Biochemist: The site on this alphaproteobacterial anti-sigma factor antagonist mixes greasy helical side chains with serines and charged groups. How does a nanobody cover the grease while satisfying the polar atoms it takes away from water?

The target: MELHESTQDGVTIIAPKGNINRATSPELQARLGPMVEEGRSVVVDLSEAATVSSAGLRVMFIIAKAAGENSKFVLASPNEMVADILNVTGFASLITVKDDVESAISYVNSQ

The starting nanobody: QVQLVESGGGSVQAGGSLRLSCAASGVNIAKNVMGWFRQAPGKQREFVAAIIYPRDKTYYADSVKGRFTITRDNAKNTMYLQMDSLKPEDTAVYYCNADPFFWLPGDYDYWGQGTQVTVSS

Predicted complex (target, then binder):
Amino acid sequence: MELHESTQDGVTIIAPKGNINRATSPELQARLGPMVEEGRSVVVDLSEAATVSSAGLRVMFIIAKAAGENSKFVLASPNEMVADILNVTGFASLITVKDDVESAISYVNSQ
Amino acid sequence: QVQLVESGGGSVQAGGSLRLSCAASGVNIAKNVMGWFRQAPGKQREFVAAIIYPRDKTYYADSVKGRFTITRDNAKNTMYLQMDSLKPEDTAVYYCNADPFFWLPGDYDYWGQGTQVTVSS
Repeated sequence: MELHESTQDGVTIIAPKGNINRATSPELQARLGPMVEEGRSVVVDLSEAATVSSAGLRVMFIIAKAAGENSKFVLASPNEMVADILNVTGFASLITVKDDVESAISYVNSQ
Repeated sequence: QVQLVESGGGSVQAGGSLRLSCAASGVNIAKNVMGWFRQAPGKQREFVAAIIYPRDKTYYADSVKGRFTITRDNAKNTMYLQMDSLKPEDTAVYYCNADPFFWLPGDYDYWGQGTQVTVSS
């Protein structure tokens, strides 16, 4: 799975490309888990995530729980289908989701 | 035990139509995000269409929008993909996917075995 990393205003941004599912999400967990355990705040830029499955959401929830109060874990820029999935599943009430990366960075830095 | 069985694949000339079916057992499609994916030889599996409970909102890949229509019949526990104006680039194995989005550990998305669609120019 392609994972693009950048930093903006002290915030790490990880942008997965393609499908976030059972086959691809272990790599996402292996990349992001250590970051949040070290206390780094992470924004996941979903703008190039074509789809997300329940296995993908489970991994993101595990990462969010690992971040706890030590760091922020925020999802940003879901496409319309992914946003609909996050809403109908109730996932958006469990993990912070922002419409764009700039809003996610502002959220992370205001806390 | 969950099973998804695709049918309706075959060979067709460009411009033709096919209708795929995905018959489900062991899962209630009305409570799942249902989707179609396809994989051409040497390419990654790509998203085609989805239908999302409870209001049956539909979503399509740009490459098929306006030509393909996803529907489901909850009484028959069957999902369909109507494929019109078929092009050679639509040639692929088409897979049915069902995802209940439960938060418990384990794998809860399910896949069919696939059905071949071949479009000749």

Structural biologist: Every structure and every change in binding here is computed, with no measurement to confirm it. Numbering runs sequentially along each chain, without an antibody scheme. Each round makes replacements in the incumbent, the best binder so far.

Biochemist: Take valine in place of Tyr53, glutamate in place of Tyr59 and tyrosine in place of Phe101. On the target, Tyr53 grazes Val88 and Thr89; Tyr59 rests on Glu80, Met81 and Asp84, hydrogen-bonding to Asp84; and Phe101 covers Val52, Ser53, Ser54, Leu57, Ile85 and Thr89. Is binding lost?

Structural biologist: Yes, predicted binding declines sharply. No reliable pose emerges, so contacts cannot assign blame.

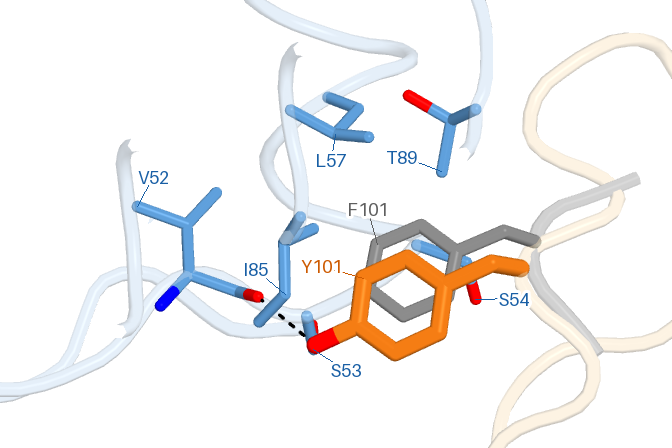
Tyrosine in place of Phe101 near target Ser54, Leu57 and Ile85, with the old side chain gray, the new orange and target residues blue. The close-ups each come from a single predicted structure, whose polar contacts are dashed; some don't hold up in repeat predictions, and the text doesn't count them.

Biochemist: Next, alanine in place of Lys31, leucine in place of Phe101 and phenylalanine in place of Trp103. Lys31 has no lasting contact, while Trp103, beside Phe101's patch, meets target Leu57, Phe61, Phe91 and Leu94. Should these be avoided?

Structural biologist: Not necessarily; they are predicted to be neutral, and the incumbent stays. Leu101 keeps target Ile85 and Thr89, Phe103 keeps Leu57 and Phe91, and they form backbone hydrogen bonds to Ser54 and Arg58 respectively. Smaller hydrophobes apparently suffice.

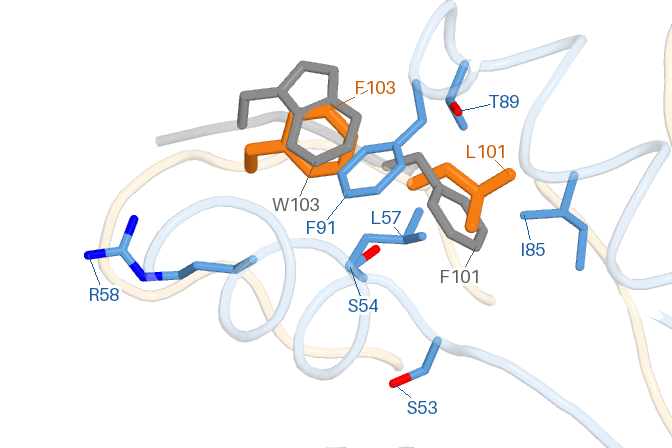
Leucine in place of Phe101 and phenylalanine in place of Trp103, near target Leu57, Ile85 and Phe91.

Biochemist: Consider leucine in place of Pro54, which brushes target Val88, with glutamate in place of Tyr59 and methionine in place of Phe101, both well-packed rings. Is stronger binding predicted?

Structural biologist: No, it appears far weaker, with no dependable pose. Glu59 might repel target Glu80 and Asp84, but it never appears alone.

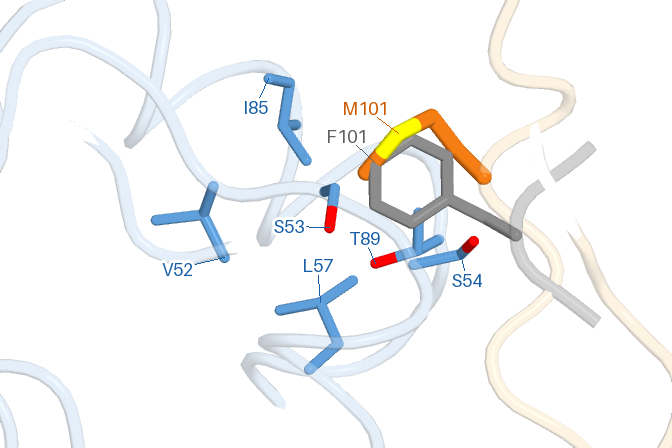
Methionine in place of Phe101, near target Leu57, Ile85 and Thr89.

Biochemist: Now tryptophan in place of Tyr59, the partner of target Asp84, and arginine in place of Phe101, against target Leu57 and Ile85. Do they leave binding intact?

Structural biologist: No, they severely impair modelled binding. Trp59 keeps target Glu80 and Met81 but loses Asp84, and Arg101 finds no stable partner. Both the missing hydrogen bond and a charge at a greasy patch could contribute.

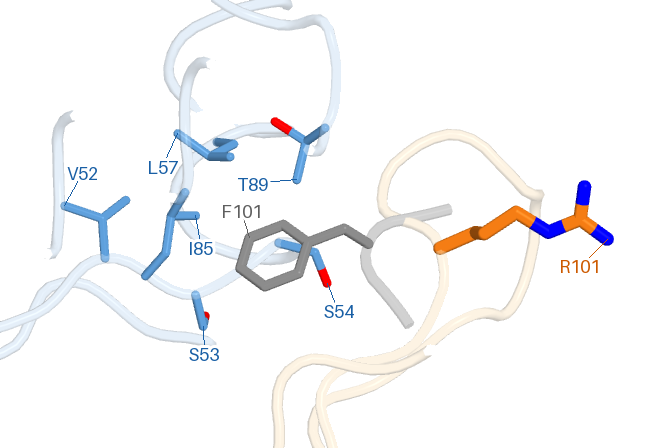
Arginine in place of Phe101, near target Val52, Leu57 and Ile85.

Biochemist: Take proline in place of Ala50, tryptophan in place of the packed Phe101 and glutamate in place of Asp107. Ala50 skims target Met81, and Asp107 target Arg22. How would the interaction change?

Structural biologist: It would weaken greatly, by prediction, leaving no trustworthy pose. Proline may distort its strand, or tryptophan may be too bulky.

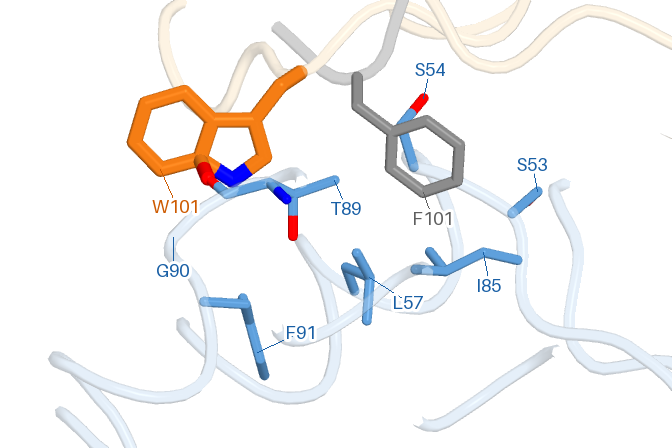
Tryptophan in place of Phe101, near target Leu57, Thr89 and Phe91.

Biochemist: What about tryptophan in place of both Val33 and Ala50, and tyrosine in place of Asp99? The first two touch little or nothing, but Asp99 hydrogen-bonds to target Ser54's side chain and backbone. Is binding preserved?

Structural biologist: No, computed binding is greatly reduced, and the pose is uncertain. Crowding and the loss of the carboxylate are both plausible causes.

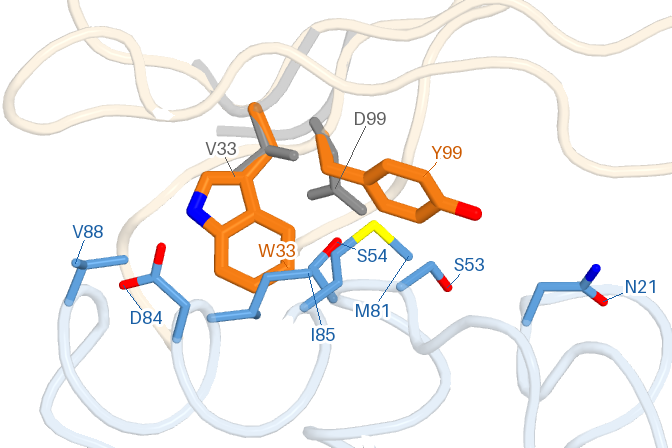
Tryptophan in place of Val33 and tyrosine in place of Asp99, laid onto the earlier pose near target Ser54 and Ile85.

Biochemist: Next, leucine in place of the noncontacting Val33, with glutamate in place of Asp99 and isoleucine in place of Phe101, both at target Ser54. Is binding lost?

Structural biologist: Yes, predicted binding declines. Glu99 keeps the Ser54 hydrogen bonds and Leu33 reaches target Ile85, but Ile101 only grazes target Thr89. Thinner packing there may be the cost.

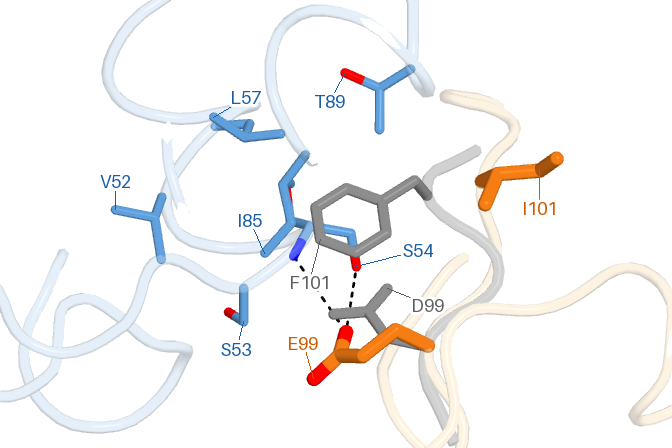
Isoleucine in place of Phe101 and glutamate in place of Asp99, near target Ser54 and Thr89.

Biochemist: Take just leucine in place of Tyr59, which lies across target Glu80, Met81 and Asp84. Should it be avoided?

Structural biologist: Yes, expected binding drops steeply, with no convincing pose. Leucine has neither ring nor hydroxyl, so I infer that tyrosine's combination of packing and hydrogen bonding matters.

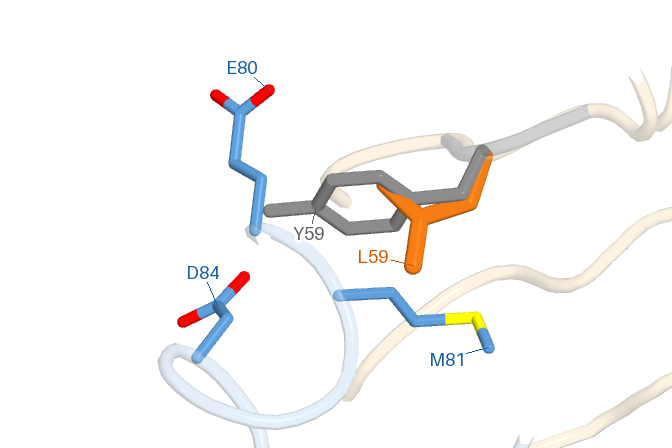
Leucine in place of Tyr59, laid onto the earlier pose near target Glu80, Met81 and Asp84.

Biochemist: And glutamate in place of Tyr53, which lightly touches target Val88 and Thr89? Is that predicted to bind more strongly?

Structural biologist: No, it appears to bind more weakly. Glu53 still brushes Val88, so the contacts explain little; charge may be unwelcome beside that nonpolar side chain.

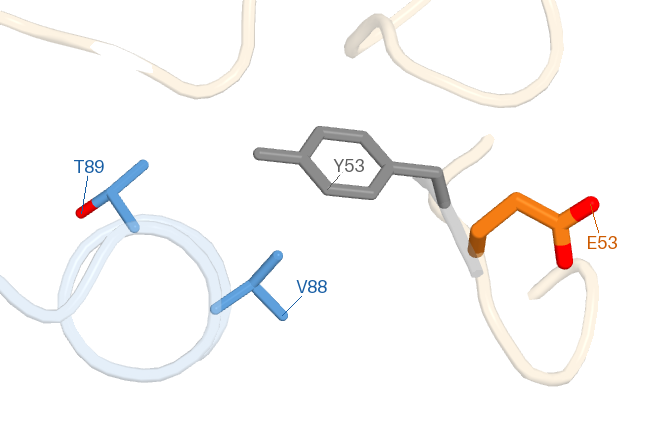
Glutamate in place of Tyr53, near target Val88 and Thr89.

Biochemist: Consider tyrosine in place of Trp103, which sits among target Leu57, Phe61, Phe91 and Leu94. Does it leave binding intact?

Structural biologist: Yes, essentially untouched in the prediction, so the starting design remains the incumbent. Tyr103 meets target Thr89 and Leu94 and hydrogen-bonds to Thr89's backbone, perhaps offsetting lost packing.

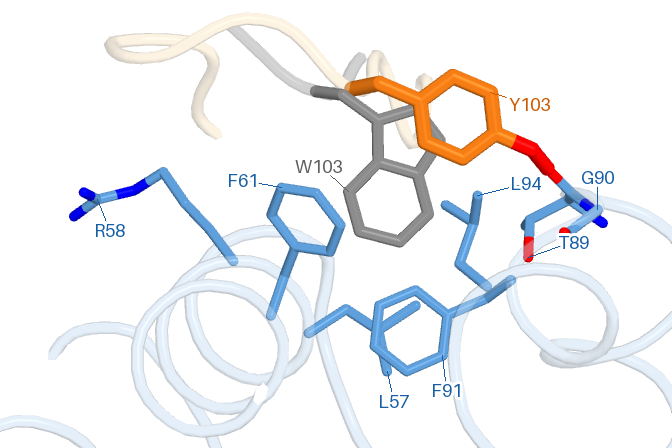
Tyrosine in place of Trp103, near target Thr89, Phe91 and Leu94.

Biochemist: How would proline in place of Gly106, which skims target Arg58, change the interaction?

Structural biologist: It is predicted to strengthen it, and this becomes the incumbent. Pro106 has no persistent contact, but binder Leu104 now meets target Phe61, binder Pro105 meets target Arg58, and binder Asp107 makes a backbone hydrogen bond to target Ser54. Proline restricts the backbone, and may hold this CDR3 loop in a useful shape.

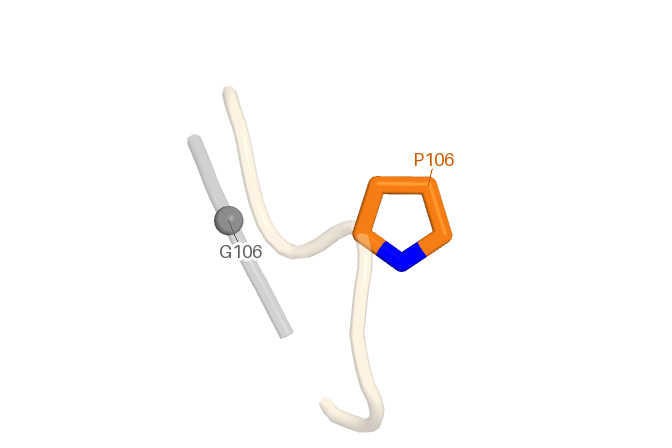
Proline in place of Gly106, with the old binder laid onto the new pose.

Biochemist: Now aspartate in place of Phe102, arginine in place of Pro105 and glutamate in place of Asp109. Pro105 rests on target Arg58; the others graze target Ser54, and Asp109 also Ser53. Is binding preserved?

Structural biologist: Preserved and improved, as modelled, so all three carry forward. Glu109 hydrogen-bonds to target Ser53 and Arg22's backbone, while Asp102 and Arg105 touch only lightly and binder Asp107 loses its Ser54 bond. Glutamate's extra reach may help, though it isn't isolated.

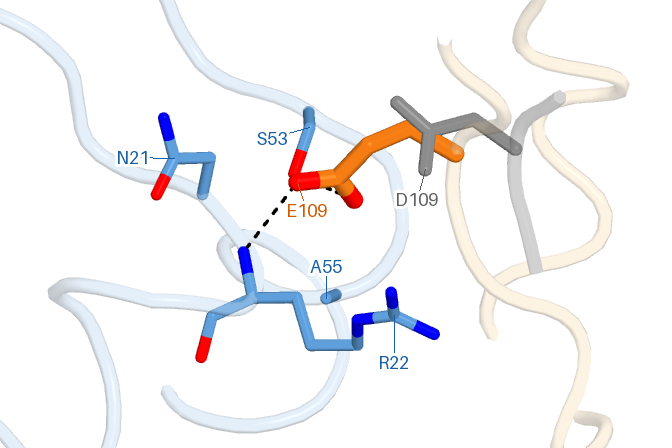
Glutamate in place of Asp109, near target Asn21, Arg22 and Ser53.

Biochemist: Take isoleucine in place of Arg55, which lacks a steady partner, and leucine in place of Phe101, still on its broad patch around target Leu57 and Ile85. Is binding lost?

Structural biologist: No, the prediction is a gain, and both join the incumbent. Ile55 lies against target Asp84 and Val88, Leu101 keeps target Ile85 and Thr89, and binder Lys57 gains a salt bridge to Asp84. The added CDR2 contacts may outweigh leucine's smaller footprint.

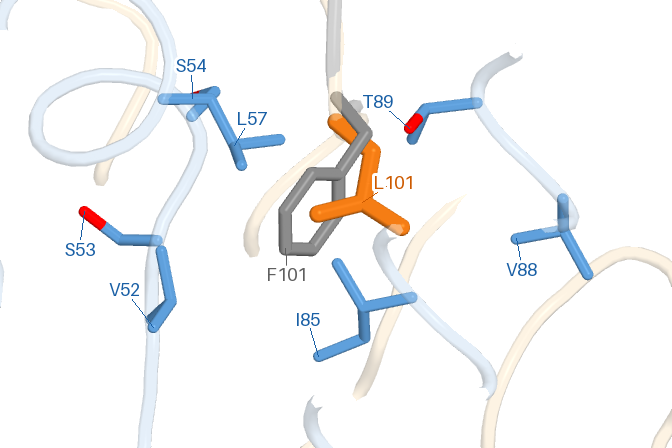
Leucine in place of Phe101, near target Ile85, Val88 and Thr89.

Biochemist: Next, serine in place of the noncontacting Asn28, leucine in place of Ile52 and phenylalanine in place of Trp103. Ile52 touches target Met81 and Ile85; Trp103 now covers target Ser54 and Arg58 besides its hydrophobic cluster. Should these be avoided?

Structural biologist: Not necessarily; the computed effect is neutral, and the incumbent stays. Leu52 meets target Asp84, Ile85 and Val88, and Phe103 keeps the cluster, suggesting an even trade.

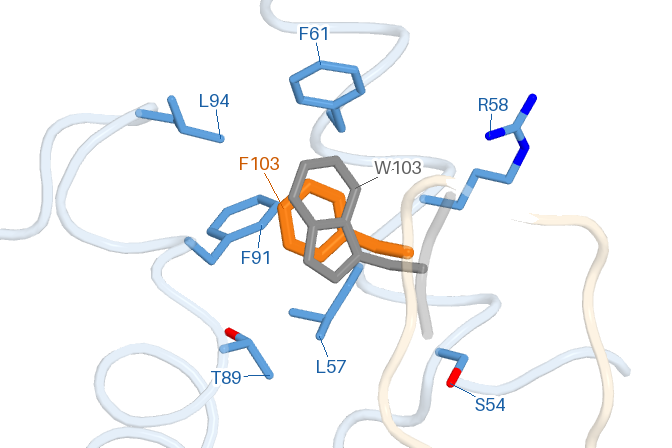
Phenylalanine in place of Trp103, near target Leu57, Arg58 and Phe61.

Biochemist: Pair serine in place of Asn32, which has no regular contact, with phenylalanine in place of Trp103 in that cluster. Is stronger binding predicted?

Structural biologist: No, it appears comparable, and neither is kept. Phe103 retains tryptophan's partners and adds target Thr89, while binder Leu101 loses target Ile85; these shifts may cancel.

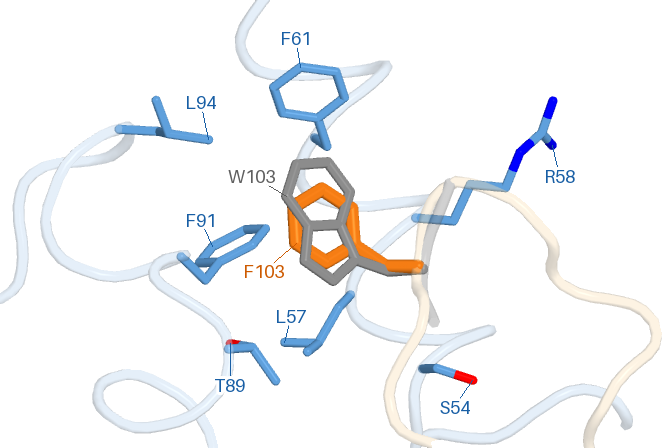
Phenylalanine in place of Trp103, near target Ser54, Thr89 and Phe91.

Biochemist: Does phenylalanine in place of Trp103, alone at that same cluster, leave binding intact?

Structural biologist: Yes, predicted binding is essentially untouched, and the incumbent stands. Phe103 trades target Ser54 for Thr89 and makes a backbone hydrogen bond to Arg58. One ring seems enough.

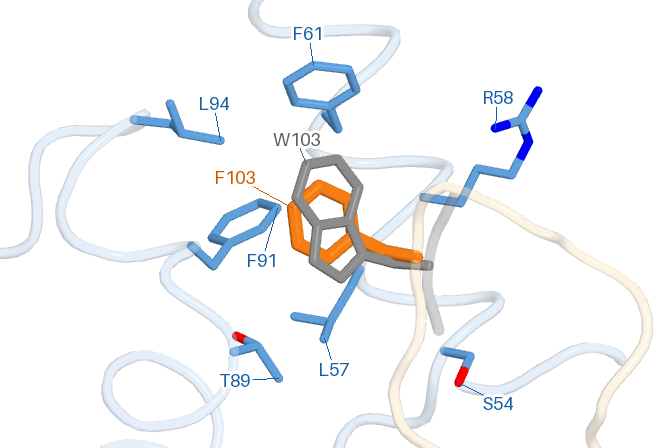
Phenylalanine in place of Trp103, near target Arg58, Phe91 and Leu94.

Biochemist: Combine phenylalanine in place of Trp103 with alanine in place of Pro54, now against target Val88, and serine in place of the noncontacting Tyr108. How would the interaction change?

Structural biologist: By prediction it likely wouldn't, and nothing carries forward. Phe103 holds the cluster, but Ala54 leaves Val88 and binder Ile52 loses target Met81 and Ile85. The contacts don't explain this tolerance.

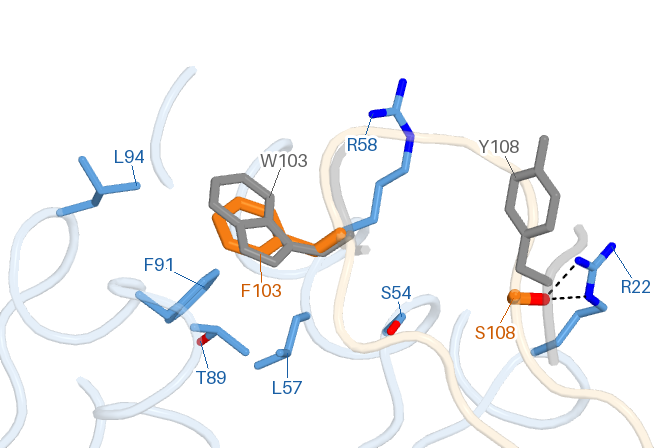
Phenylalanine in place of Trp103 and serine in place of Tyr108, near target Arg22, Leu57 and Phe91.

Biochemist: Take leucine in place of Tyr59, tyrosine in place of Asp102 and glutamine in place of Pro106. Tyr59 still bonds to target Asp84; Asp102 brushes target Ser54, and Pro106 target Arg22 and Arg58. Is binding preserved?

Structural biologist: No, modelled binding is reduced. Leu59 keeps target Glu80 and Met81 but loses Asp84, Tyr102 only brushes Ser54, and Gln106 has no settled contact. That fits the earlier Leu59 round, though losing proline could also contribute.

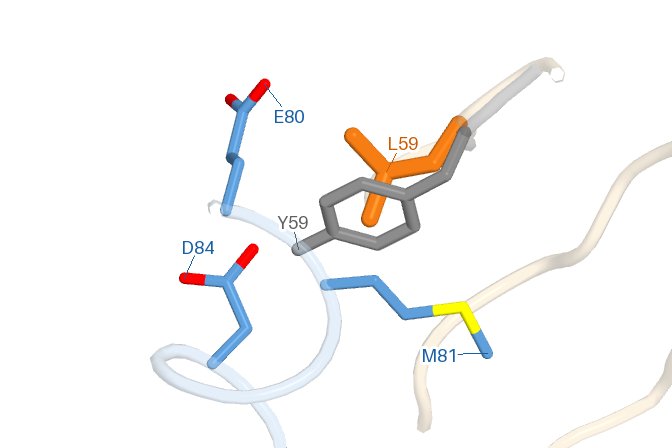
Leucine in place of Tyr59, near target Glu80, Met81 and Asp84.

Biochemist: Which design comes out best?

Structural biologist: The incumbent carrying Ile55, Leu101, Asp102, Arg105, Pro106 and Glu109. It is predicted to bind far better than the start, with a confidently modelled interface.

Its sequence: QVQLVESGGGSVQAGGSLRLSCAASGVNIAKNVMGWFRQAPGKQREFVAAIIYPIDKTYYADSVKGRFTITRDNAKNTMYLQMDSLKPEDTAVYYCNADPLDWLRPDYEYWGQGTQVTVSS

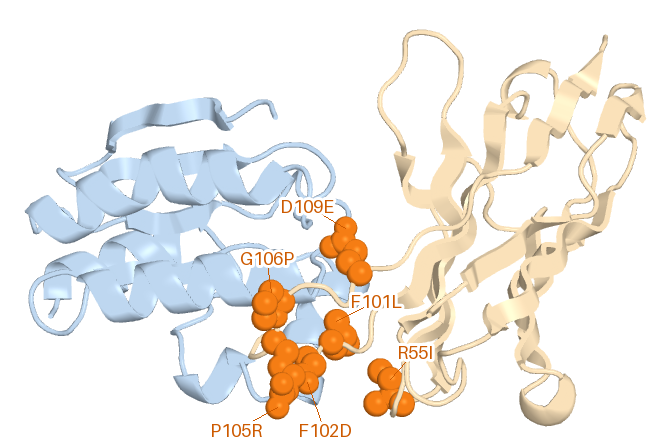
The whole final complex, target pale blue and binder pale orange, with side chains that differ from the start as orange spheres.

Biochemist: What does this target want from a binder?

Structural biologist: The predictions favor hydrophobic packing bordered by well-placed polar groups. At binder position 59 they favor tyrosine, covering target Met81 and bonding to Asp84. Position 101 takes phenylalanine or leucine against target Ile85 and Thr89, and 103 accepts tryptophan, phenylalanine or tyrosine at the hydrophobic cluster.

Around these, the favored design places carboxylates at 99 and 109 against target Ser54 and Ser53, isoleucine at 55 on target Val88, and proline at 106, probably to shape the loop. Binder Lys57 pairs with target Glu80 and Asp84, and binder Asp107 with target Arg22, while framework Phe37 and Phe47 cover target Thr51.

The predictions argue against leucine at 59 and glutamate at 53. Less certainly, because the replacements come in groups, they also disfavor glutamate or tryptophan at 59, anything charged or larger than phenylalanine at 101, methionine or isoleucine there, and bulky rings together at 33, 50 and 99.